Changing an antibody Fv against a Wenxinia polyketide cyclase

The target is a polyketide cyclase / dehydrase and lipid transport protein from Wenxinia: MRVRLVRDFAVSPDRLWQSATDLGHLRRVCAGLVTFDDCVPREGRIAEGDRFDTVVRLFGRFPPQRYRMEVAELDDAGMRFRSEESGAGVRRWTHRLEVRPHPNGARMEETIDIDAGPATPLLALWARILYTIRGRRRARILAQGTA

The starting binder is an antibody Fv: VH: EVQLQQSGPELVQPGASVKISCKTSGYKFTTSIMHWVKQSHGKSLEWIGGIYPRYGSTSYKQSFKDKATLTVDKSSSTAYMELNSLTSEDSAVYYCATTKLKYWGQGTLVTVSA VL: DILLTQSPAILSVSPGERVSFSCRASQSISDLLHWFQQRINGSPRLLIEYATTLKSGIPSRFSGSGSGTDFTLTINSVESEDIADYYCQQGLEFPYTFGSGTKLEIK

HC and LC mark the antibody's heavy and light chains, each numbered sequentially. All structures and binding effects here are computed predictions, with no experimental measurements behind them.

The site spans target strands and loops. HC CDR-H2 sits against the loop around target P41 and reaches target L23 and D50, while LC CDR-L1 and CDR-L2 cover target V55, P64 and R66. Each round changes the parent sequence, meaning the best design so far, and is judged against it.

Round 1. What does HC T31->I / HC Y52->K do? Prediction: the modelled interaction gets much weaker. In the parent, HC Y52 in CDR-H2 rests on target P41 and hydrogen bonds to the backbone of target D38, while HC T31 in CDR-H1 only grazes target R51. The variant has no reliable pose. Lysine may be a poor substitute for a ring against proline, but the two changes cannot be separated.

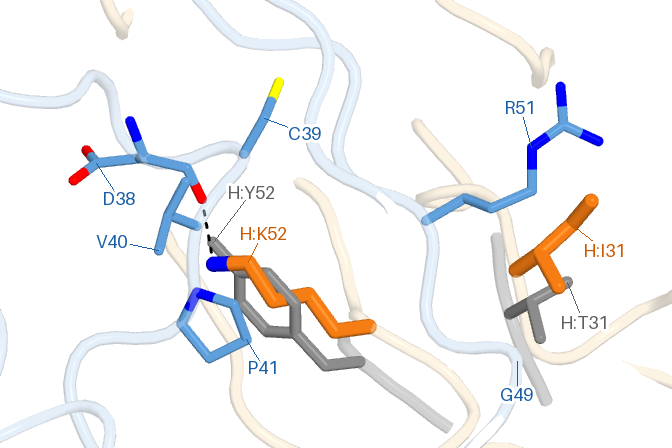
HC Y52->K / HC T31->I near target D38, P41 and R51, with old side chains gray, new ones orange and target residues blue. Only one of the repeated predictions is pictured each time, with dashes for its possible hydrogen bonds; the description keeps to bonds found in a majority of the models.

Round 2. How does LC S30->R / LC L92->F fare? Prediction: a much weaker modelled interaction. Both original residues, in CDR-L1 and CDR-L3 respectively, lie against target P64. Two larger side chains might crowd that proline, although the variant cannot be placed confidently enough to tell.

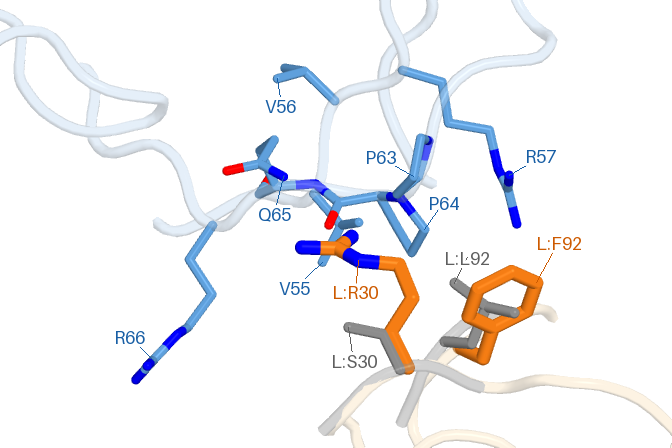
LC L92->F / LC S30->R, overlaid on the parent's pose near target V55, R57 and P64.

Round 3. What about LC E93->R in CDR-L3? Prediction: the modelled interaction gets weaker. Neither side chain holds a steady target contact, and LC L32 even gains one with target R66, so the contacts do not explain the loss. Reversing the charge may have a longer-range cost.

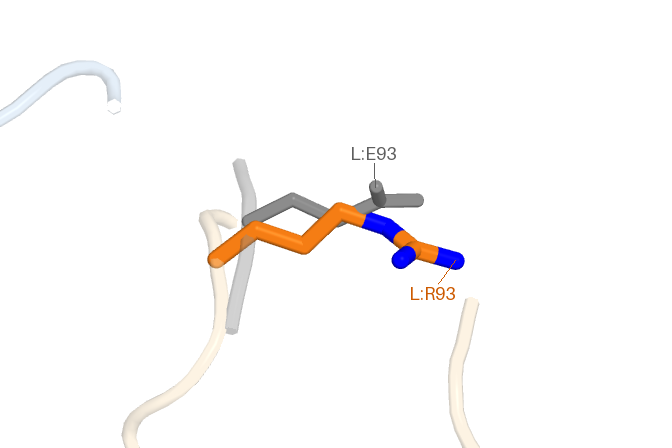
LC E93->R, with no target residue close enough to be drawn.

Round 4. What follows from HC R54->H / HC S57->M / LC S30->L? Prediction: the modelled interaction becomes far weaker. In the parent, HC R54 touches target A47 and forms a salt bridge with target D50, HC S57 brushes target P41, and LC S30 meets target P64. No trustworthy pose emerges. Shorter, mostly neutral histidine would probably lose the salt bridge, but any of the three changes could contribute.

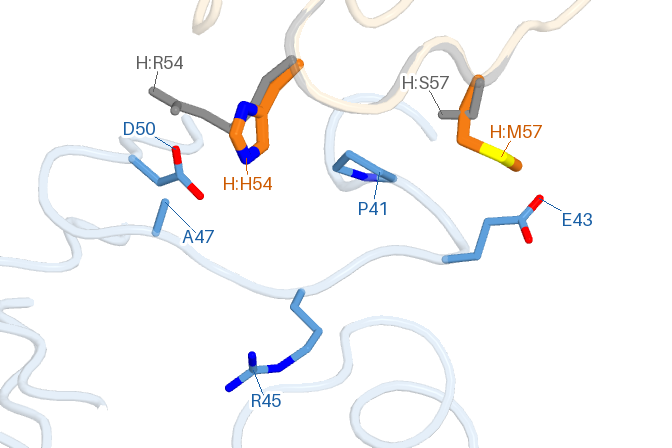
HC R54->H / HC S57->M, overlaid on the parent's pose near target P41, A47 and D50.

Round 5. How does HC Y52->M / LC Y50->W compare? Prediction: the modelled interaction stays about the same, and the parent is kept. Methionine gives up the backbone hydrogen bond to target D38 but lies against target C39 and P41. In CDR-L2, tryptophan leans on target R66 as tyrosine did. New contacts join HC Y55 to target F52, HC K100 to target D53 and LC L32 to target R66. Both changes may be tolerated here, or their effects may cancel.

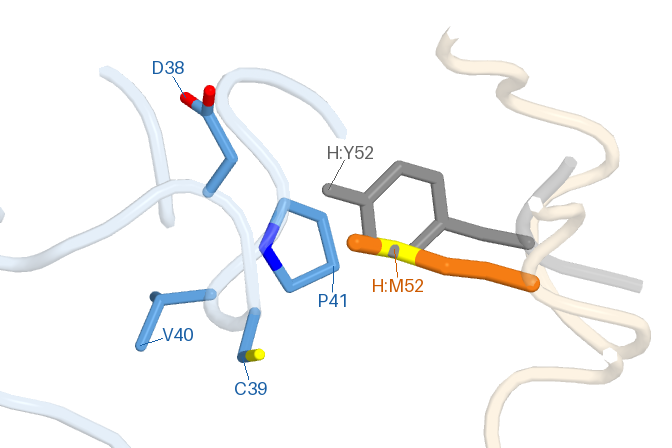
HC Y52->M beside target D38, C39, V40 and P41.

Round 6. What does LC Y50->D do alone? Prediction: it makes the modelled interaction much weaker. Aspartate could in principle pair with target R66, yet the variant has no dependable pose. The likely lesson is that tyrosine offers this arginine a broad surface that a short acid cannot replace.

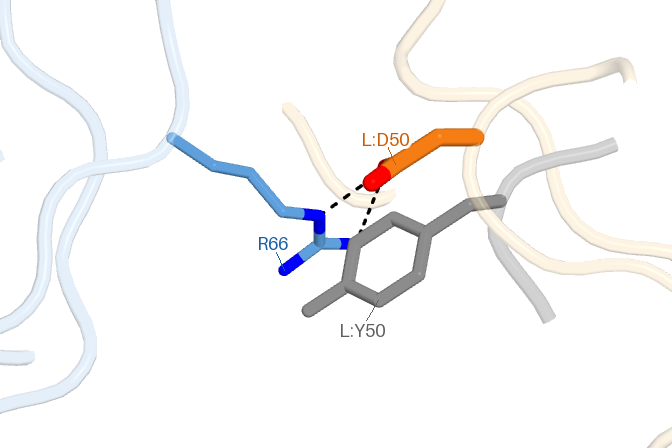
LC Y50->D beside target R66.

Round 7. Where does HC T31->M / HC Y52->N / HC Y55->E lead? Prediction: to a far weaker modelled interaction. Both parent tyrosines contact target P41, and HC Y55 also meets target L23 and G44 and hydrogen bonds to target D50. The variant's placement is uncertain. Losing two rings and putting an acid near target D50 are plausible costs, though neither is separated from the change at the peripheral HC T31.

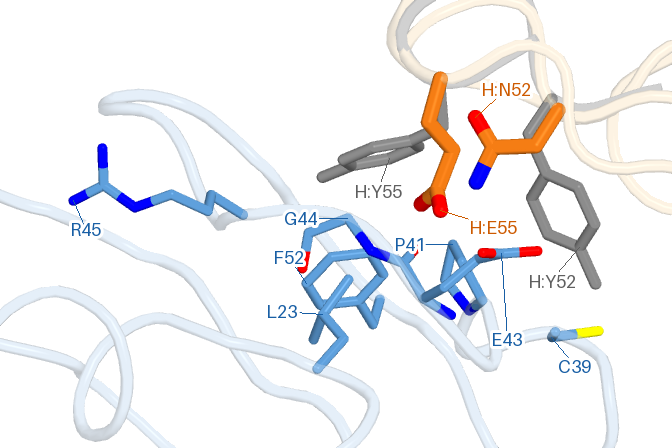
HC Y55->E / HC Y52->N, overlaid on the parent's pose near target L23, P41 and F52.

Round 8. And HC Y52->S by itself? Prediction: the modelled interaction gets much weaker. No pose is convincing, but this single change shows that the position matters. Serine keeps a hydroxyl, yet probably lacks the reach and nonpolar bulk that tyrosine and methionine bring to target P41.

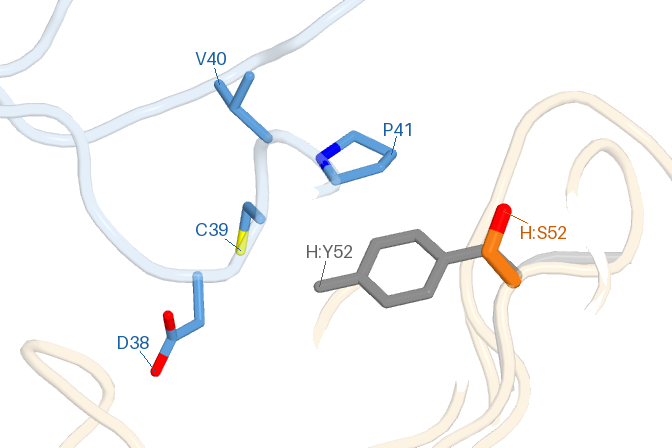
HC Y52->S, overlaid on the parent's pose near target D38, C39 and P41.

Round 9. What comes of HC T31->V / HC Y52->R / LC F94->R? Prediction: the modelled interaction weakens sharply. Arginines replace the rings that meet target P41 and D38, while valine replaces a marginal contact with target R51. Arginine at LC position 94 might have paired with target D38, but the complex cannot be modelled confidently. Burying two new charges may be costly, though no single change can be blamed.

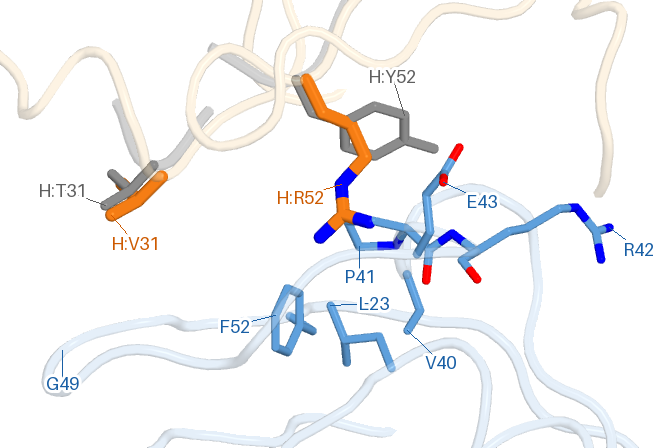
HC Y52->R / HC T31->V, overlaid on the parent's pose near target P41, G49 and F52.

Round 10. What is the effect of HC R54->H / LC Y50->Q? Prediction: a much weaker modelled interaction, so the starting design remains the parent sequence. The pair removes both the arginine that bridges to target D50 and the ring against target R66. Either loss could matter, and the new contacts are too uncertain to read.

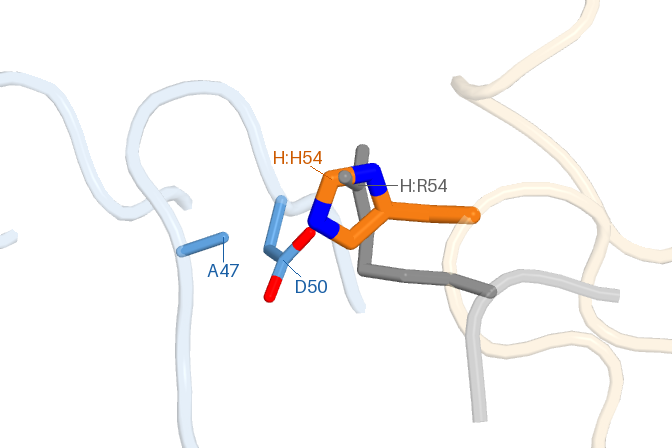
HC R54->H beside target A47 and D50.

Round 11. How does HC T31->Y / HC K100->Q / LC L92->G turn out? Prediction: the modelled interaction gets stronger, and all three changes enter the parent sequence. HC Y31 skims target residues E48 to R51. In CDR-H3, HC Q100 loses lysine's hydrogen bond to the backbone of target D53, and LC G92 trades leucine's packing against target P64 for glancing contacts. The gains lie elsewhere: HC Y52 hydrogen bonds to the backbone of target R51, HC S59 hydrogen bonds to target D38, and HC Y55 reaches target F52. The antibody may have settled differently, but which change is responsible is unclear.

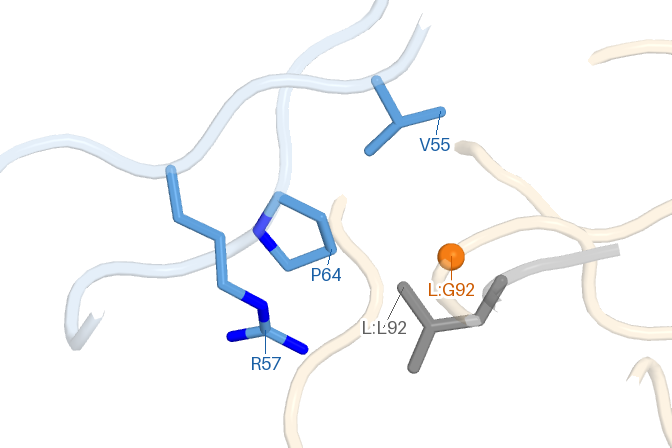
LC L92->G beside target V55, R57 and P64.

Round 12. What happens with HC Y55->F? Prediction: the modelled interaction becomes much stronger, and the change is carried forward. The ring keeps its contacts with target L23, P41, G44 and F52, and now rests against target D50 instead of hydrogen bonding to it. In this largely nonpolar spot, shielding a hydroxyl from water may have cost more than its hydrogen bond repaid.

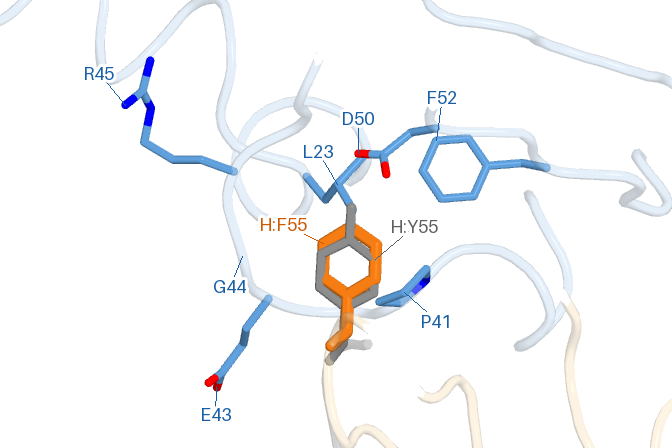
HC Y55->F among target L23, P41, G44, D50 and F52.

Round 13. What does LC Y50->Q do on this parent? Prediction: the modelled interaction gets far weaker. Glutamine still touches target R66 and adds a hydrogen bond to it, and LC E49 gains a salt bridge to the same arginine. However, LC D31 loses its own bridge to target R66, and LC S30 loses a hydrogen bond to target Q65. Tyrosine may hold the arginine where CDR-L1 can best engage it.

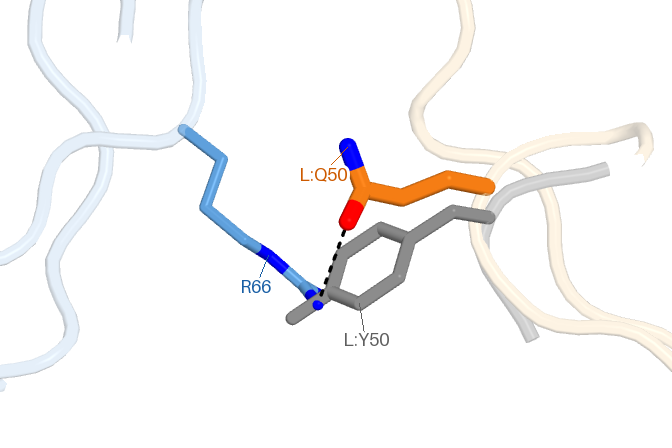
LC Y50->Q beside target R66.

Round 14. What about HC Y31->T / HC Q100->K, which restores two starting residues? Prediction: a stronger modelled interaction, making this the parent sequence. HC Y31 had come to rest on target G49 and D50, which threonine only brushes. Lysine lies against target D53 as glutamine did, and HC F55 gains contact with target R45. A positive charge may suit that aspartate, or the smaller threonine may let CDR-H2 settle closer.

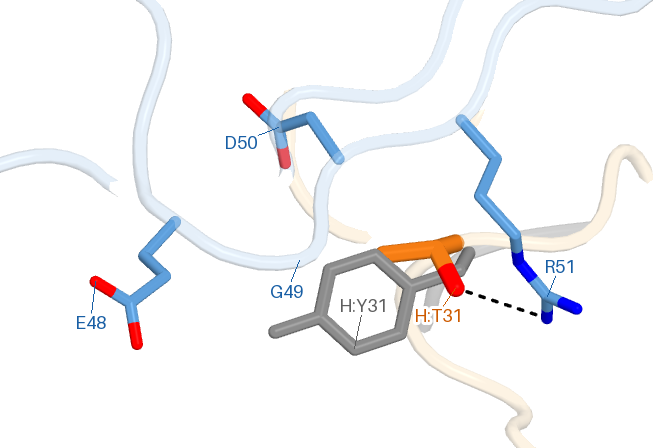
HC Y31->T beside target E48, G49, D50 and R51.

Round 15. How does LC Y50->W fare alone? Prediction: the modelled interaction is much weaker, and the change is dropped. Tryptophan still meets target R66, and HC K100 regains its backbone hydrogen bond to target D53. But HC Y52 loses its bond to the backbone of target R51, and HC F55 loses contact with target R45 and D50. The larger ring may shift the whole antibody. Its apparent tolerance in round 5 came with a different parent and a second change.

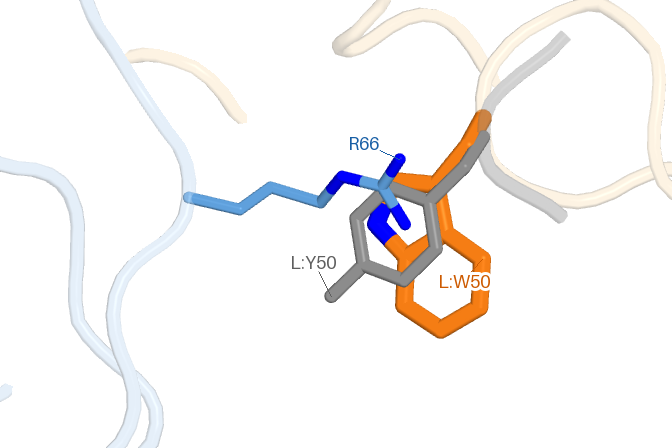
LC Y50->W beside target R66.

The best design overall comes from round 14: VH: EVQLQQSGPELVQPGASVKISCKTSGYKFTTSIMHWVKQSHGKSLEWIGGIYPRFGSTSYKQSFKDKATLTVDKSSSTAYMELNSLTSEDSAVYYCATTKLKYWGQGTLVTVSA VL: DILLTQSPAILSVSPGERVSFSCRASQSISDLLHWFQQRINGSPRLLIEYATTLKSGIPSRFSGSGSGTDFTLTINSVESEDIADYYCQQGGEFPYTFGSGTKLEIK

It differs from the start only by HC Y55->F / LC L92->G. Its modelled interaction is much stronger, and its interface is predicted with confidence.

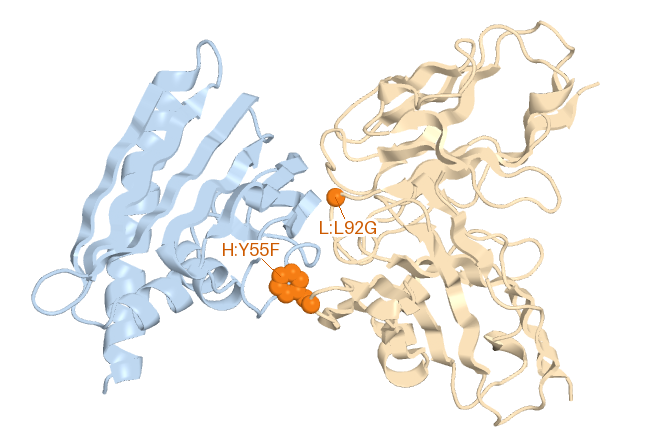
The whole final complex, with the target pale blue, the binder pale orange and the changes HC Y55->F / LC L92->G as orange spheres.

The predictions favor a binder that covers the patch around target L23, P41 and F52 with large, mostly nonpolar side chains. Phenylalanine beats tyrosine at HC position 55. Tyrosine suits HC position 52, where methionine is tolerated in one pairing and serine fares badly. Variants with charged residues at either position also lose, though always alongside other changes.

On the light chain, the predictions favor LC Y50 against target R66, flanked by the acidic LC D31 and nonpolar LC L32. Aspartate and glutamine are poor replacements for that tyrosine, as is tryptophan in the final background. Glycine at LC position 92 belongs to the best design, but is never tested alone.

Around these anchors, the final model pairs HC R54 with target D50 and LC E93 with target R57, a salt bridge that may explain the cost of round 3. HC K100 sits by target D53, and LC F94 covers target D37 to C39. The predictions favor keeping these complementary charges, and avoiding the trade of an aromatic surface for a polar partner that merely looks well matched.